Student: A phenylalanine sits just past two glutamates in a loop of our target, a peptidase A2 domain-containing protein from Lachnospiraceae. The binder is an antibody Fv, numbered sequentially along each chain.

The target is: MKQYNVPMELMGNILMLDVSLWSKKVNRFRNMMLVFDTGASVTTISKDILYQLGYDISSAKKTRITTASGIAYVDIVTIEKIKIGELIIENLEVYAHSFPEESFSVGVIGLNLMIDFNVLLDFQNRQIIWKEY

The starting design is: VH: EVKLDETGGGLVQPGRPMKLSCVASGFKFSWYSMNWVRQSPEKGLEWVAQIQPKVLSYETYYSDSVKGRFTISRDDSKSSVYLQMNNLRVEDMGIYYCTGSTKDRDYWGQGTSVTVSS VL: DVVMTQTPLSLPVSLGDQASISCRSSQSYLPGGRPIKVRWYLQKPGQSPKVLIYKNTYRESGVPDRFSGSGSGTDFTLKISRVEAEDLGVYFCSQTHDGRRTFGGGTKLEIK

This is the structural model for those sequences.
Amino acid sequence: MKQYNVPMELMGNILMLDVSLWSKKVNRFRNMMLVFDTGASVTTISKDILYQLGYDISSAKKTRITTASGIAYVDIVTIEKIKIGELIIENLEVYAHSFPEESFSVGVIGLNLMIDFNVLLDFQNRQIIWKEY
Amino acid sequence: EVKLDETGGGLVQPGRPMKLSCVASGFKFSWYSMNWVRQSPEKGLEWVAQIQPKVLSYETYYSDSVKGRFTISRDDSKSSVYLQMNNLRVEDMGIYYCTGSTKDRDYWGQGTSVTVSS
Amino acid sequence: DVVMTQTPLSLPVSLGDQASISCRSSQSYLPGGRPIKVRWYLQKPGQSPKVLIYKNTYRESGVPDRFSGSGSGTDFTLKISRVEAEDLGVYFCSQTHDGRRTFGGGTKLEIK
């Protein structure tokens, strides 16, 4: 039985989670905060961040998605590793997207990261609990 | 309505330290990467240092000419960015600008003058 | 490490002339195949630089349409269709790469 307890952060009323993305450029993890969003089907990372981490987007396949603000085009990129606390997920497919100028967010953790776990939001202890099933 | 106010410049002898401050208003400071850029007649505009916002773990970057001597920091509760300059050299003199940038936005202060002279 | 080279260093004009300033980057692409995107600034005496053009071609709010930017790859150009007195000063180009900025050496636009 594997369980991972991960601290949560609130920025205003937005639930954020510390993650680490593998940089192919320098062969180490780079830390950042992503929005935790059960309403997002696929984890989405800023194009600029993915470029900085050494991922090639120029030849990636594109897909069209429907968002609350309309239709957007995103590239599909495979992240070698993503780390959430002690949890490491390898070869995760994410969408690469250019976030709006006025957004503080650099990415969103979506359902494709969550679907293999029982995920408990523990607001009292300010943590997210990830249980394998 | 955007305002970046640099302070802390002045005259300093070579080898001595100096700390610059910049107070920002009129924008969501905690969302922006903050930079110091300096200007001299001999070298023109030179980027000095950057500190990223909280969502990027406040990571810092330095030009090779200042690495190891200068430290950039920020305090989001005070909307302030700082530059601690140690072991100042004559080639460090110039006007130091505080700048805030996102992908397409770019705000500049009025600058503070740093003179390094014996 | 992307070097930006501006020409000319000094550009004497008469009011009403067309002016053209060139900026060349040492690379055509950033890591990951990203194209170079240039900002253009004007610095008037005693003032900080002000953005005129970003992303090679887009004017910042309040910038007159006599200013235009063009170029791609390694070659970028700022044009002023009819120079006015308030356009005098030093022009800079820049690019940003992984949080690092590099600037051109500047072009002084001045009266003949």

How do they meet?

Tutor: That residue is target Phe104, and heavy-chain Trp31 and Val55 rest against it. CDR-H2 lies along the target strand carrying Met33, CDR-H3 meets target Glu101 and Glu102, and the light chain reaches target Lys25 and Tyr51. All structures and binding changes here are computed predictions, not laboratory measurements. Each candidate is compared with its parent, the best design so far.

Student: Does the candidate with heavy-chain Lys103Gln + light-chain Gly32Tyr lose affinity?

Tutor: Yes, predicted affinity is lost. Heavy-chain Lys103 only grazes target Asp48, Ser98 and Glu101, as light-chain Gly32 does target Tyr51 and Ser58. The candidate has no reliable pose, and neither mutation can be singled out.

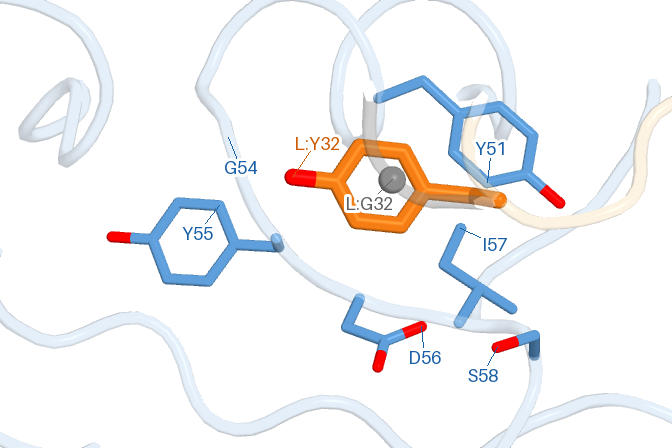
Light-chain Gly32Tyr is shown near target Tyr51 and Ser58, with the old residue gray, the new orange and the target blue. Each close-up shows one of several predicted models, with close polar atoms joined by dashes; the description keeps to bonds found in a majority of the models.

Student: Would heavy-chain Arg105Lys bind less well than the parent?

Tutor: No, it is predicted to bind about as well, and the parent stays. The CDR-H3 arginine forms a salt bridge with target Glu102, while lysine keeps the charge but finds no lasting contact. That bridge appears dispensable.

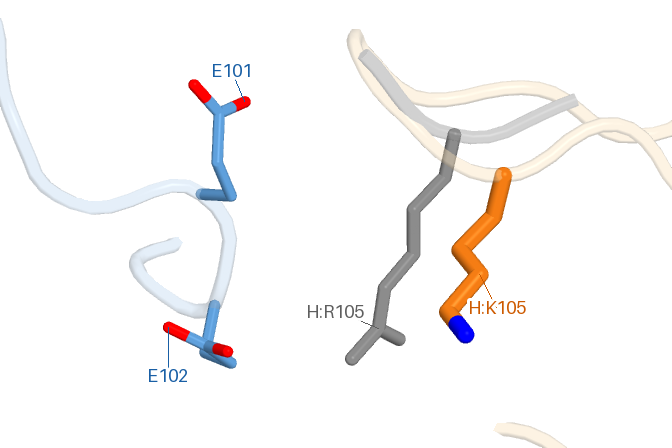
Heavy-chain Arg105Lys is shown with target Glu101 and Glu102.

Student: Does heavy-chain Leu56Phe + light-chain Gly32Tyr show enhanced affinity?

Tutor: No, computed affinity is diminished. Heavy-chain Leu56, in CDR-H2, nestles against target Ile49 and Val106. Both mutations add aromatic bulk, which could crowd the interface, but the model is too uncertain to show where.

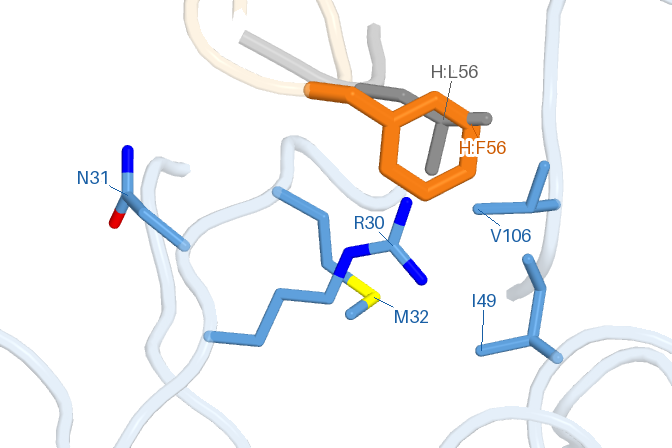
Heavy-chain Leu56Phe is shown with target Met32, Ile49 and Val106.

Student: Can you tell me whether heavy-chain Ser57Gly + Arg105His damages the interface?

Tutor: Yes, binding is expected to suffer. Heavy-chain Ser57 touches target Asn31 and hydrogen-bonds to its backbone. Glycine removes that side chain and may loosen CDR-H2, while a mostly neutral histidine is a poorer partner for target Glu102. Without a dependable pose, either explanation remains possible.

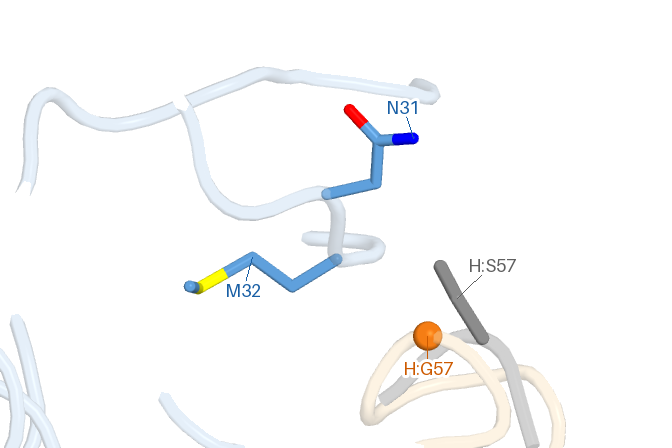
Heavy-chain Ser57Gly is shown with target Asn31 and Met32.

Student: Does heavy-chain Val55Gln lose affinity?

Tutor: Yes, predicted affinity falls. The valine sits against target Met11, Met33 and Phe104, and its backbone hydrogen-bonds to that of Met33. The candidate cannot be placed reliably, but a longer, polar side chain probably suits this greasy patch poorly.

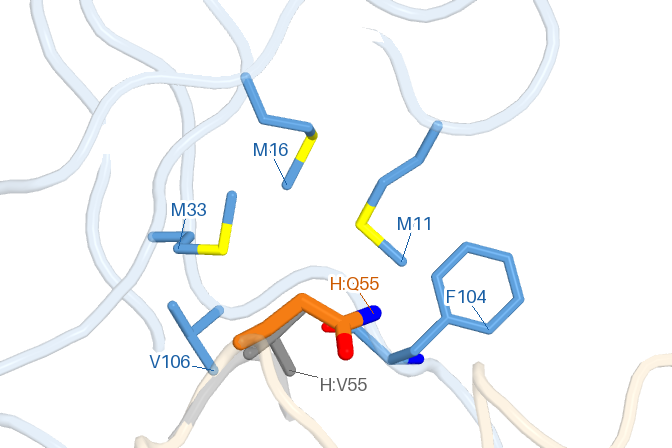
Heavy-chain Val55Gln is shown with target Met11, Met33 and Phe104.

Student: Would heavy-chain Leu56Phe + Lys103Arg bind less well?

Tutor: Yes, less well in the prediction, so the starting design remains the parent. Arginine preserves the charge at a lightly contacting position, while phenylalanine replaces the leucine beside target Ile49 and Val106. Leu56Phe now appears in two weaker candidates, but neither isolates it or yields a trustworthy structure.

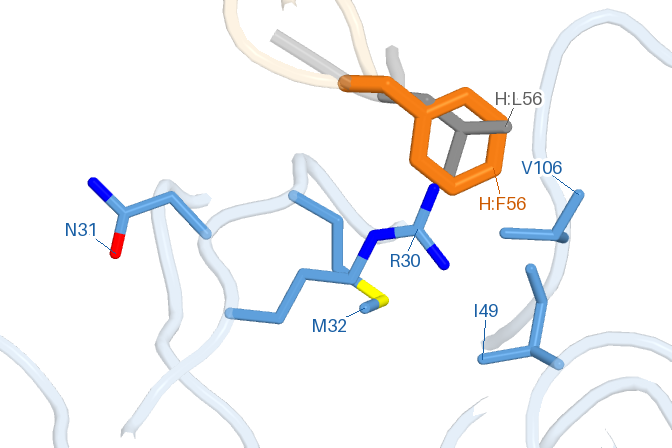
Heavy-chain Leu56Phe is shown with target Arg30, Ile49 and Val106.

Student: Does heavy-chain Thr102Ser show enhanced affinity?

Tutor: Yes, modelled affinity is enhanced, and this becomes the parent. The CDR-H3 threonine hydrogen-bonds to target Glu101. Serine keeps the hydroxyl and drops a methyl group, yet only brushes that glutamate here, so the contacts don't explain the gain.

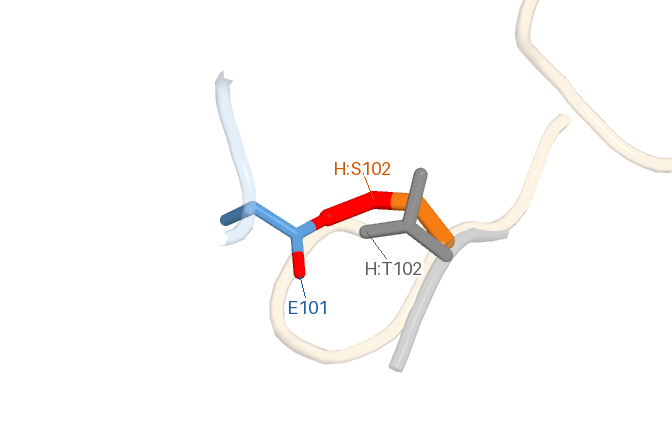
Heavy-chain Thr102Ser is shown with target Glu101.

Student: Does light-chain Pro31Asp damage the interface?

Tutor: No, it is predicted to benefit binding and is carried forward. The CDR-L1 proline has no stable target contact, whereas aspartate forms a salt bridge with target Lys25. That lysine already pairs with light-chain Asp98 in the starting design, and a second carboxylate plausibly complements its charge further.

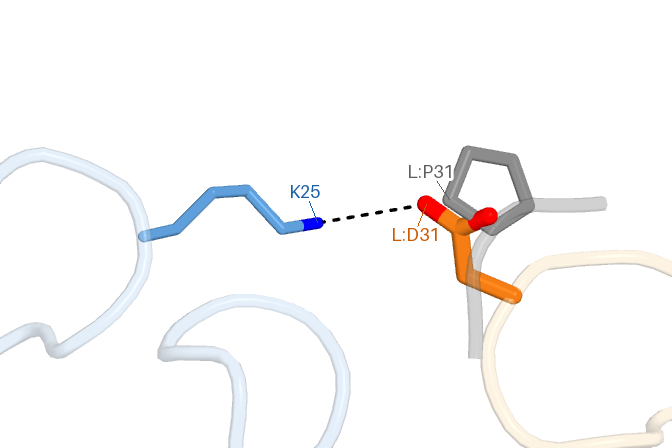
Light-chain Pro31Asp is shown with target Lys25.

Student: Does heavy-chain Lys54Asn lose affinity?

Tutor: Yes, the predicted loss is large. In the parent, this CDR-H2 lysine lies against target Met33, and in the starting model it also forms a salt bridge with target Glu9. No credible pose emerges for asparagine, which presumably lacks the necessary reach, charge or both.

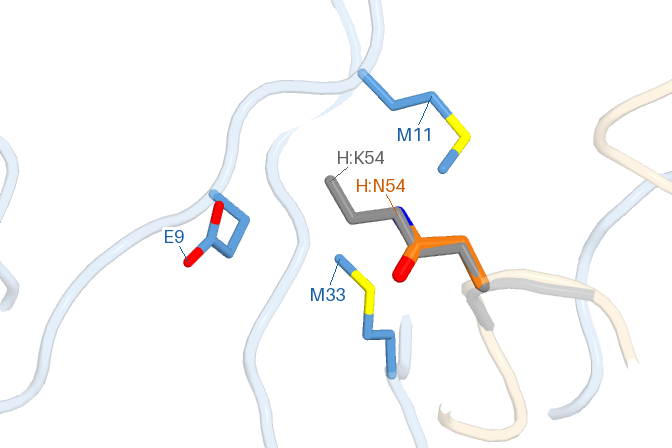
Heavy-chain Lys54Asn is shown with target Glu9, Met11 and Met33.

Student: Would heavy-chain Leu56Tyr bind less well than the parent?

Tutor: Yes, it is expected to bind far less well. Here the leucine touching target Ile49 and Val106 is the only residue changed. The new arrangement is uncertain, but a broad ring with a polar tip may fit poorly where a branched aliphatic side chain sits.

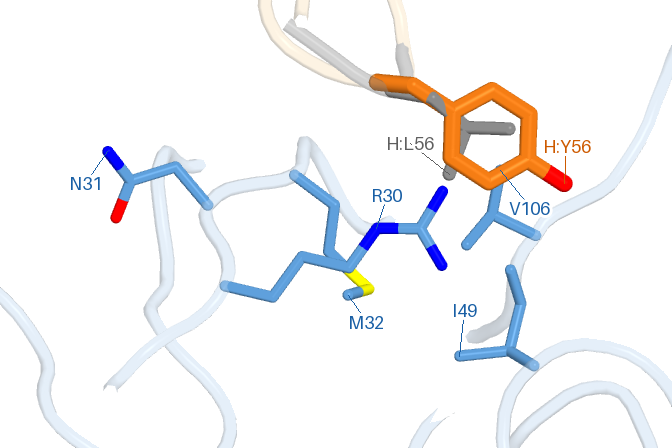
Heavy-chain Leu56Tyr is shown with target Met32, Ile49 and Val106.

Student: Does heavy-chain Pro53Tyr enhance affinity?

Tutor: Yes, predicted affinity is greatly enhanced, making this the parent. The proline has no consistent target contact, while tyrosine packs against target Phe104 and hydrogen-bonds to its backbone, a job suited to a ring bearing a hydroxyl.

Elsewhere, heavy-chain Val55 gains contact with target Val106, and heavy-chain Lys103 with target Phe99 and Pro100, although heavy-chain Gln52 loses its hydrogen bond to target Arg30. The benefit may therefore include a closer fit of both CDR-H2 and CDR-H3.

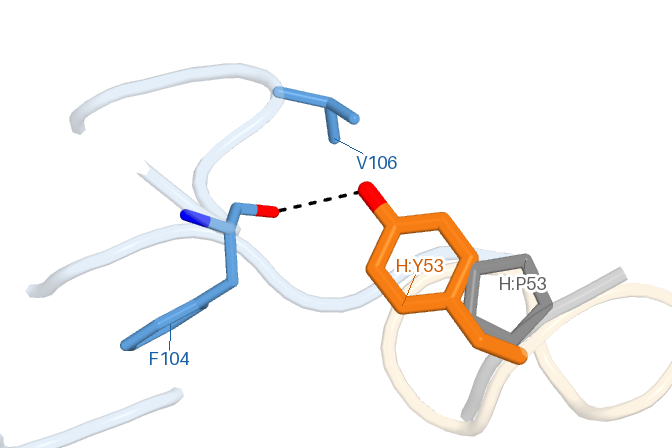
Heavy-chain Pro53Tyr is shown with target Phe104 and Val106.

Student: Can you tell me whether light-chain Tyr29Lys harms the interface?

Tutor: No harm is predicted: binding holds, and the parent stays. Neither residue at this CDR-L1 position keeps in touch with the target, which may be why such different chemistry is tolerated.

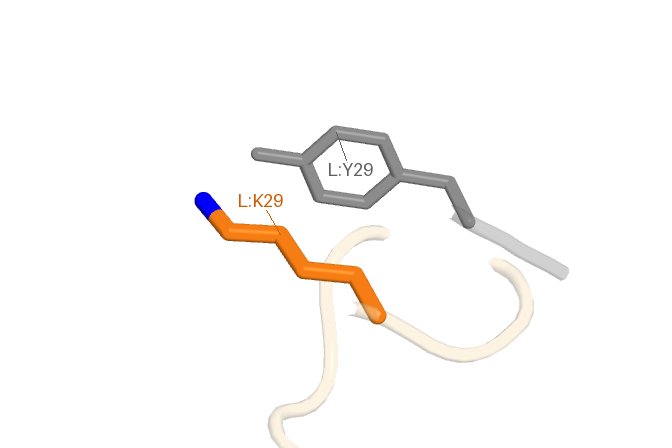
Light-chain Tyr29Lys is shown with no target residue close enough to draw.

Student: Does heavy-chain Asp106Glu lose affinity?

Tutor: No, computed affinity is preserved, though the mutation isn't kept. It lengthens an acidic CDR-H3 side chain by one methylene, and neither version steadily engages the target.

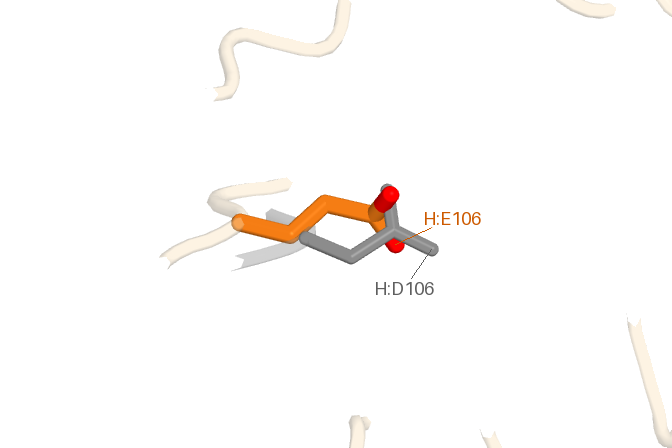
Heavy-chain Asp106Glu is shown with no target residue in drawing range.

Student: Would heavy-chain Lys103His bind less well?

Tutor: No, about as well by prediction, so lysine stays. It now lies against target Phe99, Pro100 and Glu101 and hydrogen-bonds to the backbone of target Ser103. Histidine still touches Pro100 and Glu101 but bonds to the backbones of Phe99 and Pro100 instead. Heavy-chain Asp104 also loses its backbone hydrogen bond to target Glu101. The gains and losses seem to cancel.

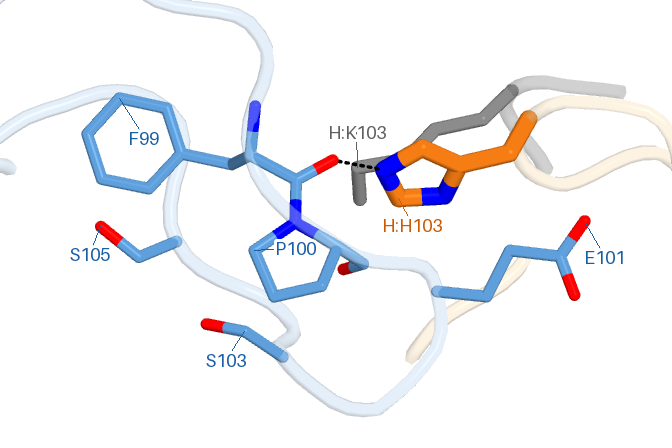
Heavy-chain Lys103His is shown with target Phe99, Pro100, Glu101 and Ser103.

Student: Does heavy-chain Ser57Ile + light-chain Lys37Tyr show enhanced affinity?

Tutor: Yes, predicted affinity rises, and both mutations enter the parent. Isoleucine gives up serine's hydrogen bond to the backbone of target Asn31 but spreads its nonpolar side chain along target Asn31, Met32 and Met33. Light-chain position 37 has no persistent target contact before or after. Broader packing is a plausible cause, though neither mutation appears alone.

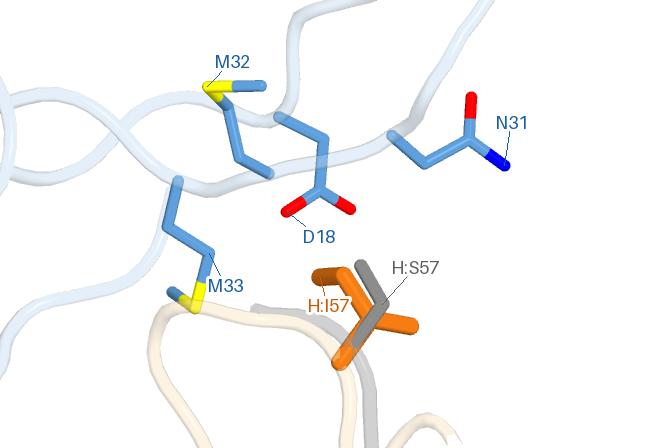
Heavy-chain Ser57Ile is shown with target Asn31, Met32 and Met33.

Student: Does heavy-chain Leu56Gln damage the interface?

Tutor: Yes, modelled binding suffers, so leucine stays. Glutamine keeps the contact with target Val106 but loses Ile49, and the salt bridge between heavy-chain Glu59 and target Arg30 disappears. Together with the aromatic replacements, this suggests that both leucine's shape and its nonpolar character matter.

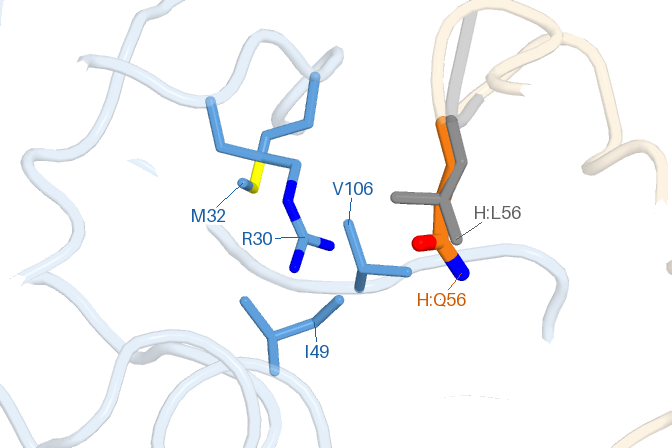
Heavy-chain Leu56Gln is shown with target Arg30, Ile49 and Val106.

Student: Which design comes out best overall?

Tutor: The one with heavy-chain Pro53Tyr + Ser57Ile + Thr102Ser and light-chain Pro31Asp + Lys37Tyr. It is predicted to bind far better than the start, with a confidently modelled interface.

Its sequence is: VH: EVKLDETGGGLVQPGRPMKLSCVASGFKFSWYSMNWVRQSPEKGLEWVAQIQYKVLIYETYYSDSVKGRFTISRDDSKSSVYLQMNNLRVEDMGIYYCTGSSKDRDYWGQGTSVTVSS VL: DVVMTQTPLSLPVSLGDQASISCRSSQSYLDGGRPIYVRWYLQKPGQSPKVLIYKNTYRESGVPDRFSGSGSGTDFTLKISRVEAEDLGVYFCSQTHDGRRTFGGGTKLEIK

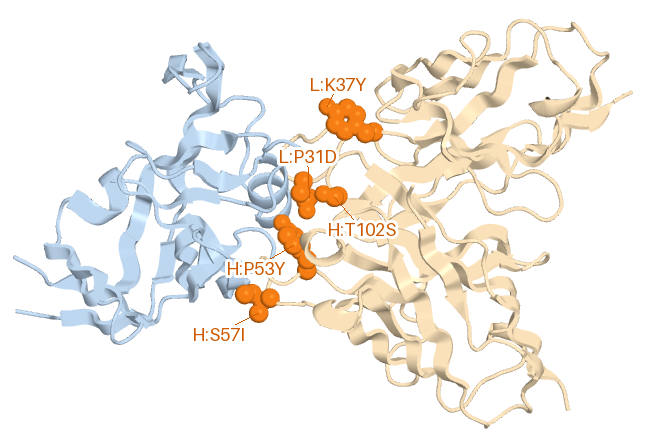
The whole final complex is shown with the target pale blue, the binder pale orange and side chains that differ from the start as orange spheres.

Student: So what does this target want from a binder?

Tutor: The predictions favor a largely hydrophobic CDR-H2 at the center. In the heavy chain, that means Tyr53 against target Phe104 and its backbone, compact nonpolar Val55 against target Met11 and Met33, and aliphatic Leu56 against target Ile49 and Val106. Heavy-chain Lys54 supplies length and positive charge for target Met33 and Glu9. Heavy-chain Ile57 extends the packing, though it is supported only alongside light-chain Tyr37.

Around that center, the favored design pairs acids with the target's basic residues: light-chain Asp31 and Asp98 with Lys25, and heavy-chain Glu59 with Arg30. Serine is preferred to threonine at heavy-chain 102 and hydrogen-bonds to target Glu101 in the final model. CDR-H3 has some latitude, tolerating histidine at 103, lysine at 105 or glutamate at 106.

The predictions argue against shortening heavy-chain Lys54 to a neutral asparagine, putting polar glutamine at heavy-chain 55 or 56, or replacing heavy-chain Leu56 with an aromatic ring.